The binder, a nanobody, covers a patch of small ribosomal subunit protein uS10 from Brachyspira pilosicoli formed by the C-terminal strand, the preceding loop and helix, and a short stretch near the N-terminus. All structures and binding effects described here are model predictions, and experiments might show something different.

Target sequence: MKEQKIRVKLKAFDIELIDQSAQSIVASVKKTGARVSGPIPLPTSIRKVTVIRSPHVNIKSREQFEMRVYKRLIDIFDVTPQTTESLKKLALPAGVDVQLK

Starting nanobody: QVQLVESGGGLVQAGDSLRLSCAASGRTDIIAHMAWFRQAPGKEREFVAAINLADGSTYYADSVRGRFTISKDNAKNTVNLRMNSLKSEDTAIYYCAAIGSLNSDRAPRADGVDYWGQGTQVTVSS

This is the structural model for those sequences.
Amino acid sequence: MKEQKIRVKLKAFDIELIDQSAQSIVASVKKTGARVSGPIPLPTSIRKVTVIRSPHVNIKSREQFEMRVYKRLIDIFDVTPQTTESLKKLALPAGVDVQLK
Amino acid sequence: QVQLVESGGGLVQAGDSLRLSCAASGRTDIIAHMAWFRQAPGKEREFVAAINLADGSTYYADSVRGRFTISKDNAKNTVNLRMNSLKSEDTAIYYCAAIGSLNSDRAPRADGVDYWGQGTQVTVSS
């Protein structure tokens, strides 16, 4: 199978935003006749951030926050020039990183 | 993957014009933005100009606004930088950059670049 595909990787801190954006991408490319696999959740990155709020640094861990980076993967098959045009013209909200691969 | 080849660099005098070209090959379907950066000796690589390949929107660093023009030729997968009124301060290695992010904003950061060219030297003498 030598069919050219486009892999779309989404990252965001907001789960509702990433899922809304994933749905928009799928709808847009399906209108061009492309086949879609996904959106598939990828492993979430979790980072703990300690916030120091006072002049002394000896504090308990109760000011520790988790930052979660959600990820989604979409594979697009049967890609035509209209498919790539639709994808690149799609208006995406701020706060979602969409990478073509 | 994606290969970028710059051309058009050289030695010119202050006040002259020069045209750089960048040809993209390989997986050009995954490129959303193209840009030019430059690096003078002893300095960090800095943004010069960028173009959105879908809608043609252009963005410029303040230091080059009004003097440089970025344009695209979709048929050849080529992006050009016309540099007018060149100054000695414009002397640098100019790098072509390709960005696959759809959300790349007006002034892309160097750490957001997915593919770099090898660079072309522009030297502006007084």

Residues are numbered sequentially along each chain, without an antibody numbering scheme. All mutations are in the binder, and each mutant is built on and compared with the incumbent, the best design so far.

I30Y+G100E+S101T replaces CDR1 Ile30, which rests against target Leu100 and Lys101, and CDR3 Gly100 and Ser101, which hydrogen-bond to the target's Leu100 backbone and Asp97, respectively. Predicted binding is sharply reduced. No reliable pose emerges, so the responsible mutation cannot be identified.

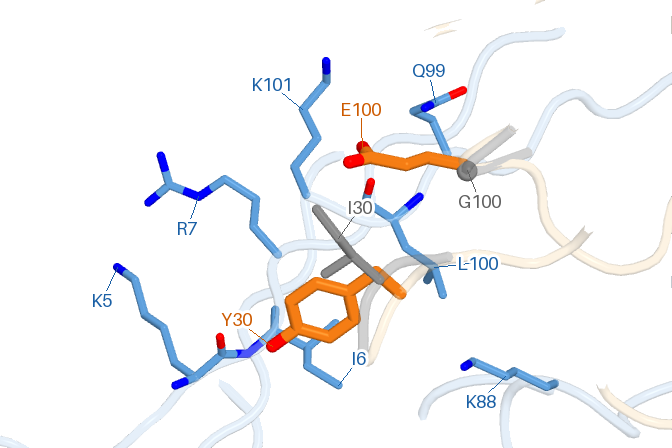
I30Y and G100E near target Gln99, Leu100 and Lys101, with old side chains gray, new ones orange and target residues blue. These views use one predicted model apiece and draw its polar contacts as dashes; the text goes by what most predictions agree on, which may be fewer bonds.

R106S+D114N alters two CDR3 residues: Arg106 has no persistent contact, while Asp114 hydrogen-bonds to target Gln99. The pair is predicted to be neutral. Ser106 makes no lasting contact and Asn114 only grazes Gln99, suggesting that this bond contributes little.

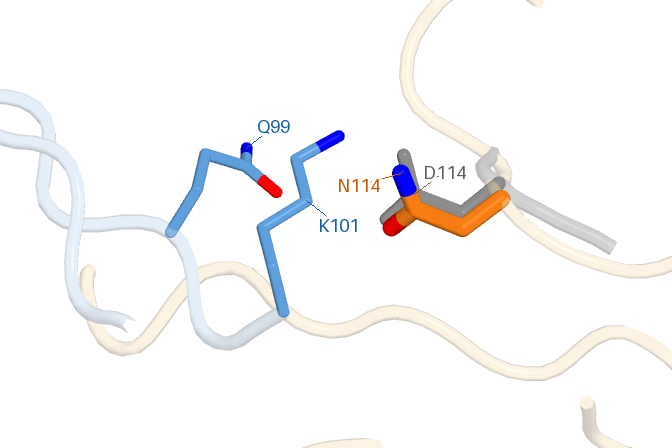
D114N beside target Gln99 and Lys101.

G100T+L102R changes Gly100, backbone-paired with target Leu100, and CDR3 Leu102, which pairs with the target's Val98 backbone and nestles among its Leu87, Lys88, Leu92, Val98 and Leu100. The combination is predicted to be strongly deleterious, and the complex cannot be placed with confidence. Burying a charge in this largely hydrophobic pocket is a plausible cause, although L102R is not tested alone.

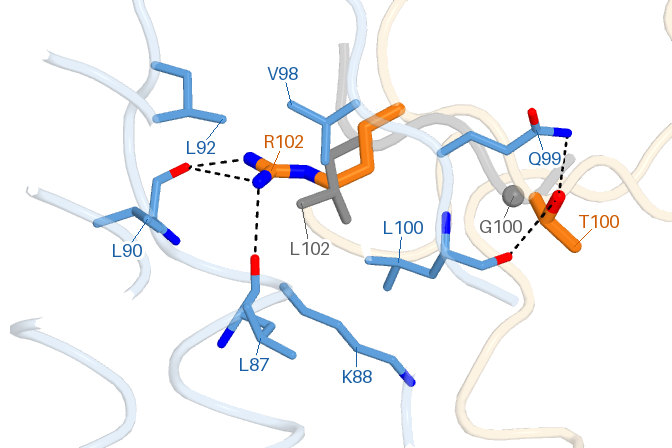
L102R and G100T with target Leu87, Leu92, Val98 and Leu100.

D55S+S101N+D114N replaces CDR2 Asp55, which lacks a stable contact, along with Ser101 and Asp114, bonded to target Asp97 and Gln99. Predicted binding is improved, and this mutant becomes the incumbent. Asn101 and Asn114 preserve both bonds, Ser55 stays free, and binder Ala54 gains contact with target Lys89. The amide at 101 may suit Asp97 better, but the individual effects are not separated.

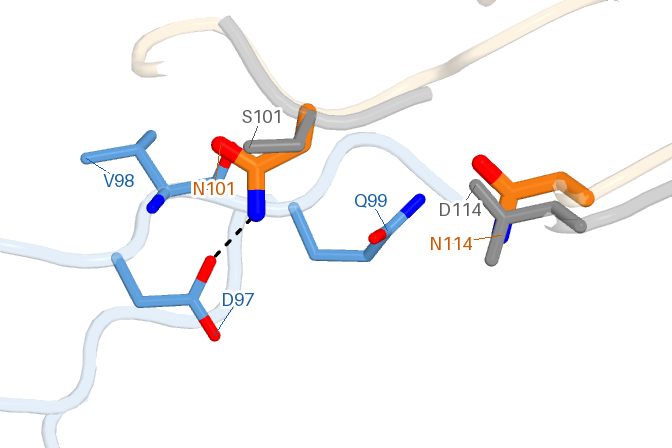
S101N and D114N along target Asp97, Val98 and Gln99.

N101R+L102S+N103I rewrites the residues that bond to target Asp97, fill the pocket, and bond to the target's Pro93 and Val96 backbone, respectively. Predicted binding is greatly reduced, with no dependable pose. Serine is probably too small and polar for the pocket, and isoleucine has no side-chain hydrogen-bonding group.

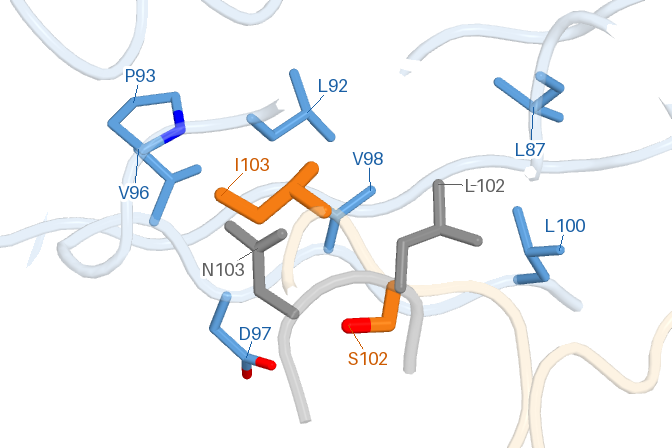
L102S and N103I near target Leu92, Pro93, Val96 and Val98.

In I30P+G100L, the outgoing Ile30 touches target Leu100 and Lys101, and Gly100 pairs with that leucine's backbone. The mutant is predicted to be highly deleterious, and its placement is uncertain. Proline may distort CDR1, or leucine may crowd the strand pairing.

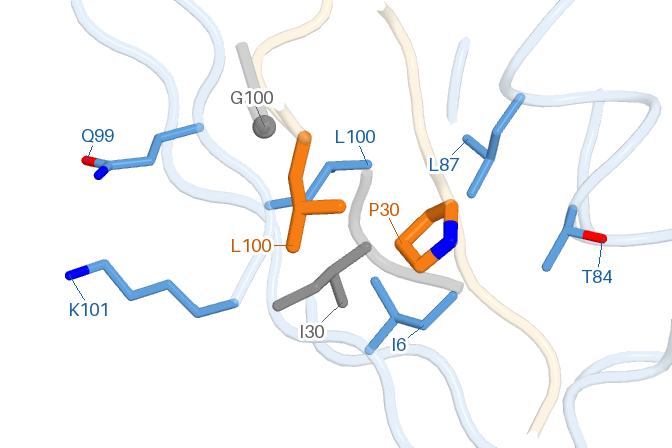
I30P and G100L near target Ile6, Gln99, Leu100 and Lys101.

D29L acts on CDR1 Asp29, whose backbone hydrogen-bonds to target Lys88. Predicted binding is markedly reduced, and no trustworthy pose is obtained. A backbone bond need not depend on the side chain, so the contacts do not explain the loss.

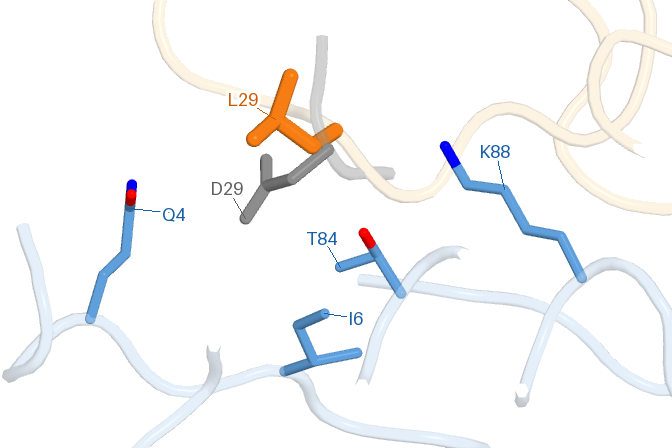
D29L among target Gln4, Ile6, Thr84 and Lys88.

N103E replaces the CDR3 amide that bonds to the target's Pro93 and Val96 backbone. The mutation is predicted to be deleterious. Glu103 merely brushes target Gly95, Val96 and Asp97, probably because a carboxylate cannot donate hydrogen bonds to backbone carbonyls and may be repelled by Asp97.

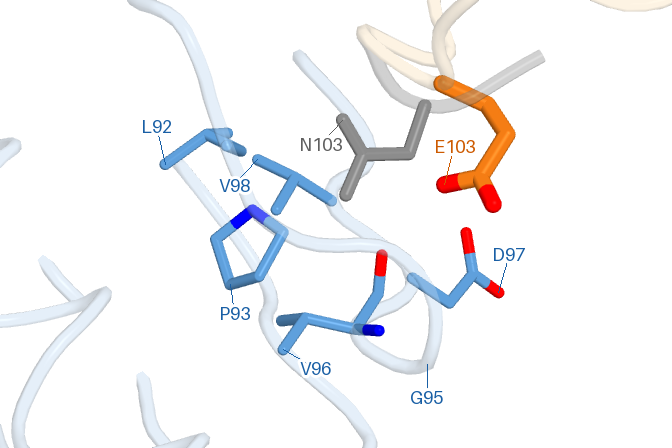
N103E beside target Pro93, Gly95, Val96 and Asp97.

D29Q+N101H+N103F changes residues bonded to target Lys88, Asp97 and the Pro93 and Val96 backbone, respectively. Predicted binding is reduced. Gln29 keeps its backbone bond and adds target Gln4 and Ile6, while His101 keeps Asp97 and touches Gln99. Phe103 lies against target Leu90, Ala91 and Leu92 without hydrogen bonding. Binder Arg27 also loses contact with target Gln4, and Asn114 its bond to Gln99. The extra packing apparently does not repay these losses.

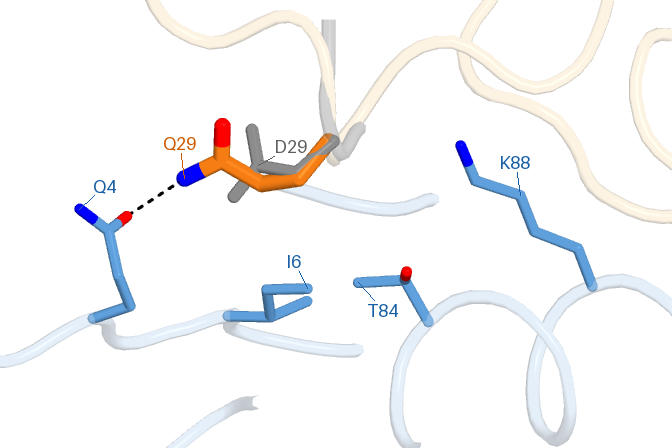
D29Q with target Gln4, Ile6, Thr84 and Lys88.

I30L swaps the isoleucine lying against target Leu100 and Lys101 for its isomer. Predicted binding is essentially unchanged, and the incumbent stays. Leu30 touches target Ile6 and Lys101, apparently trading one hydrophobic contact for another.

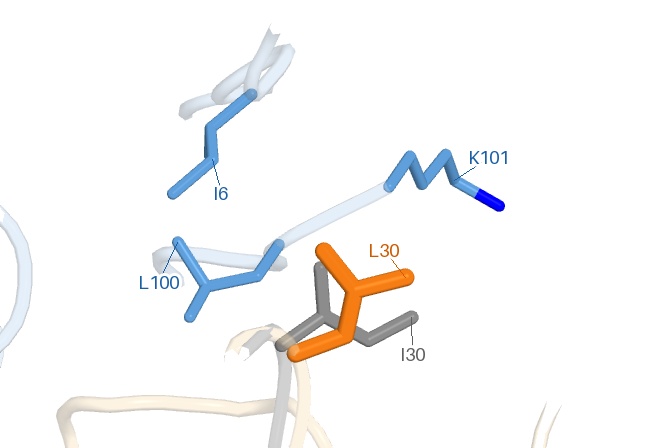
I30L with target Ile6, Leu100 and Lys101.

R27Q+G100K replaces CDR1 Arg27, which touches target Gln4 and bonds to the Lys5 backbone, and Gly100, paired with target Leu100. The result is predicted to be strongly deleterious. Gln27 holds no lasting contact, and Asn114 releases target Gln99. Binder Lys100 keeps the pairing and lies against target Gln99 and Leu100, but comes close to target Lys101. Both charge repulsion and the lost CDR1 anchor may contribute.

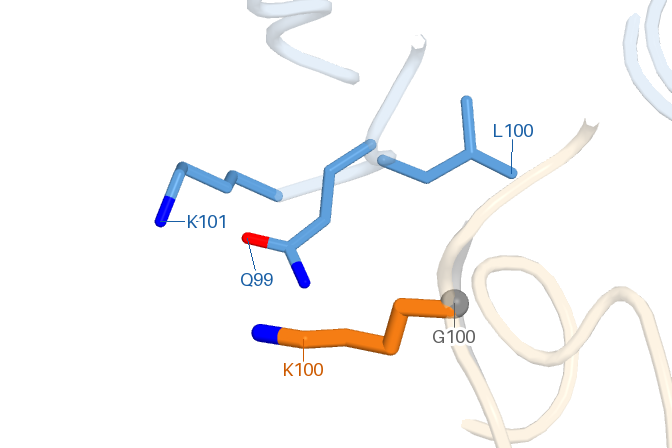
G100K beside target Gln99, Leu100 and Lys101.

R27Y+D29N alters Arg27, in contact with target Gln4 and Lys5, and Asp29, backbone-bonded to target Lys88. Here predicted binding is reduced. The bonds to Lys5 and Lys88 survive, and Asn29 adds contact with target Ile6 and Thr84, but Tyr27 does not engage Gln4. These modest shifts offer no clear explanation.

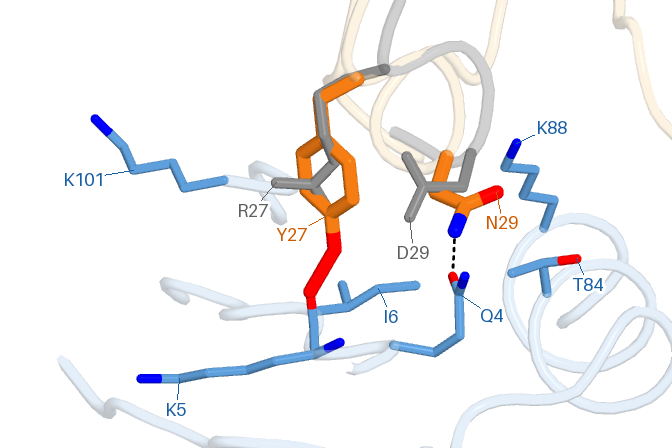
D29N and R27Y near target Gln4, Lys5, Ile6 and Lys88.

D29Y puts an aromatic ring on the residue whose backbone bonds to target Lys88. It is predicted to be neutral and is not retained. Tyr29 keeps that bond and spreads over target Gln4, Ile6 and Thr84. Binder Arg27 exchanges its Gln4 contact for a bond to the target's Lys101 backbone, and Ile30 leaves target Leu100, so gains and losses may cancel.

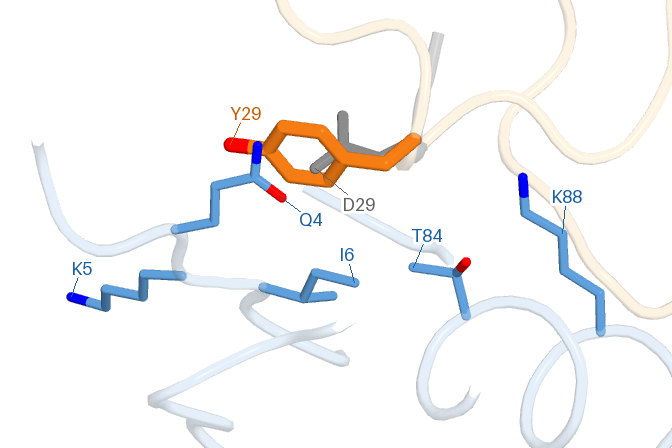
D29Y with target Gln4, Ile6, Thr84 and Lys88.

G100T, now alone, adds a side chain to the glycine paired with target Leu100. The mutation is predicted to be beneficial and is carried forward. Thr100 keeps the pairing and bonds to target Gln99 through both backbone and side chain, although Asn114 loses its own Gln99 bond and Arg27 its contact with target Gln4. A small, strand-favoring residue with a hydroxyl appears to suit this edge, which further implicates L102R in the earlier double mutant.

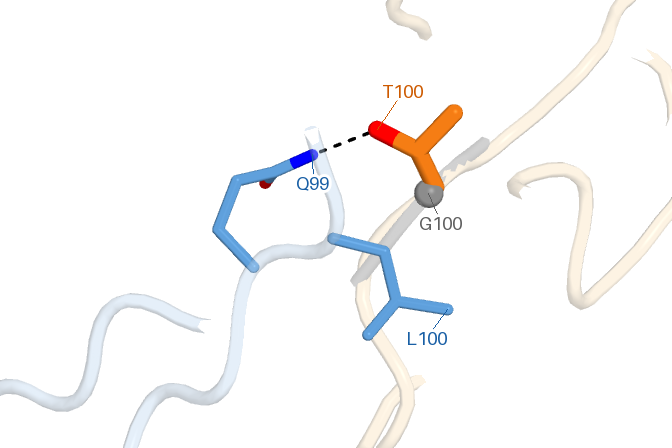
G100T beside target Gln99 and Leu100.

A54D+N101Y+L102F replaces CDR2 Ala54, which rests on target Lys88 and Lys89, together with the Asp97 partner Asn101 and the pocket residue Leu102. Predicted binding is severely reduced, and the pose is unresolved. Adjacent aromatic rings may be too bulky here, though the aspartate could also contribute.

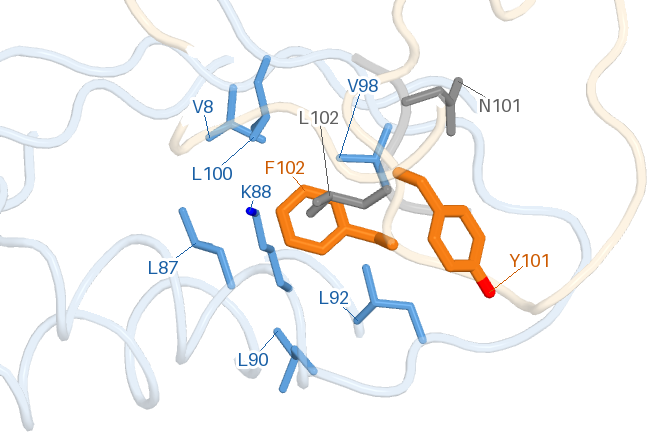
L102F and N101Y near target Leu87, Leu92, Val98 and Leu100.

A32D+N114S changes CDR1 Ala32 and Asn114, which only skim target Lys88 and Gln99, respectively. A large reduction in binding is predicted. Ser114 bonds to Gln99 and CDR3 gains minor strand contacts, but Asp32 finds no stable partner, Ala54 leaves target Lys88 and Lys89, and Thr100 loses its backbone bond to Gln99. An unpaired charge at 32 may unsettle the neighboring loops.

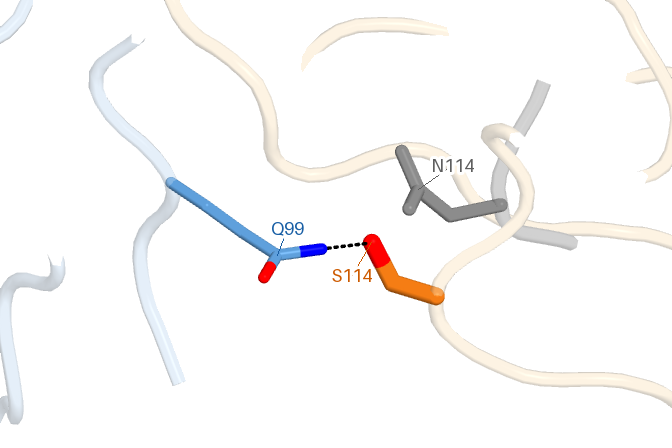
N114S beside target Gln99.

D29L+P108Q replaces Asp29, now bonded to target Gln4 as well as Lys88, and CDR3 Pro108, which has no regular contact. Predicted binding is improved, making this mutant the incumbent. Leu29 keeps the Lys88 bond and meets target Ile6, while Gln108 remains free. Binder Arg27 and Asn52 gain bonds to the target backbone at Lys101 and Lys88, respectively, and Ala54 reaches target Glu85, although Thr100 loses its backbone bond to Gln99. Since D29L alone was strongly deleterious in the earlier prediction, the gain presumably depends on Thr100, Gln108 or both.

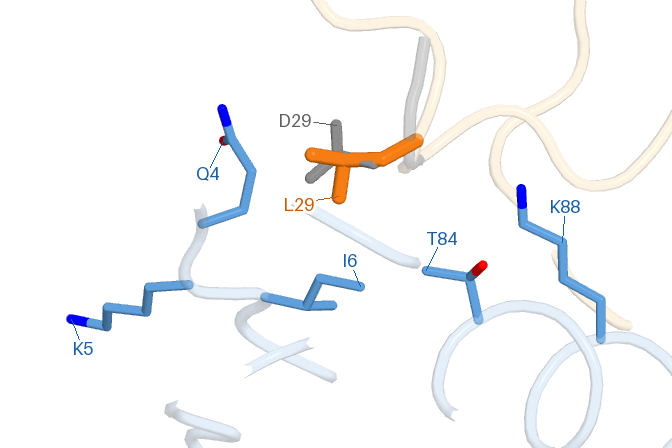
D29L near target Gln4, Lys5, Ile6 and Lys88.

L29Y+N101K replaces Leu29, which engages target Ile6 and Lys88, and Asn101, bonded to target Asp97 and the Val98 backbone. The pair is predicted to be highly deleterious, yielding no credible pose. Tyrosine at 29 was tolerated earlier, so suspicion falls on the lysine, despite its charge complementing Asp97, though the background differs.

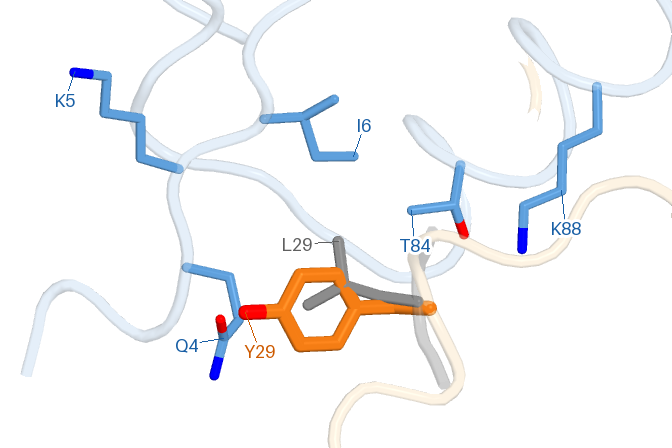
L29Y with target Gln4, Ile6, Thr84 and Lys88.

The best design overall carries D29L+D55S+G100T+S101N+P108Q+D114N. Its predicted binding is greatly improved over the start, and its confidently modelled interface also includes a salt bridge between binder Arg106 and target Asp97.

Final nanobody: QVQLVESGGGLVQAGDSLRLSCAASGRTLIIAHMAWFRQAPGKEREFVAAINLASGSTYYADSVRGRFTISKDNAKNTVNLRMNSLKSEDTAIYYCAAITNLNSDRAQRADGVNYWGQGTQVTVSS

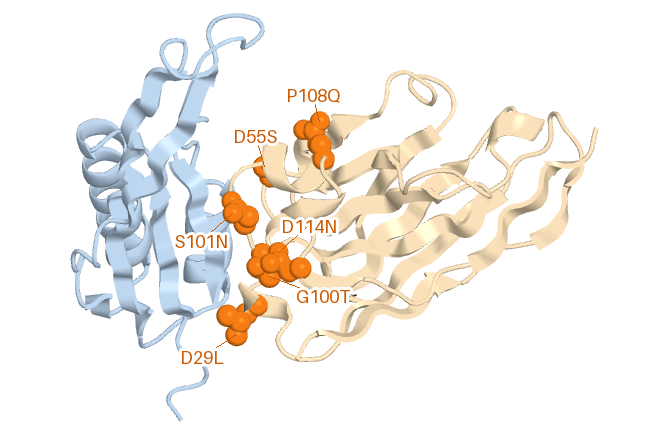
The final complex, with the target pale blue, the binder pale orange and side chains that differ from the start as orange spheres.

For this target, the predictions favor a CDR3 that pairs with the C-terminal strand through binder positions 100 and 102. They favor threonine at 100 for target Gln99, a compact hydrogen-bond donor such as asparagine at 101 for Asp97, leucine at 102 for the hydrophobic pocket, and asparagine at 103 for the backbone around Val96. In support, the preferred binder has arginine at 27, isoleucine or leucine at 30, and alanines at 32 and 54, with backbone bonds from 29 and 31 holding target Lys88. Leucine at 29 suits target Ile6 only in some backgrounds. The predictions disfavor glutamate at 103 and, on the weaker evidence of combined mutations, long or charged residues at 100, lysine, arginine or tyrosine at 101, aspartate at 32, and charged, small polar or aromatic replacements for Leu102.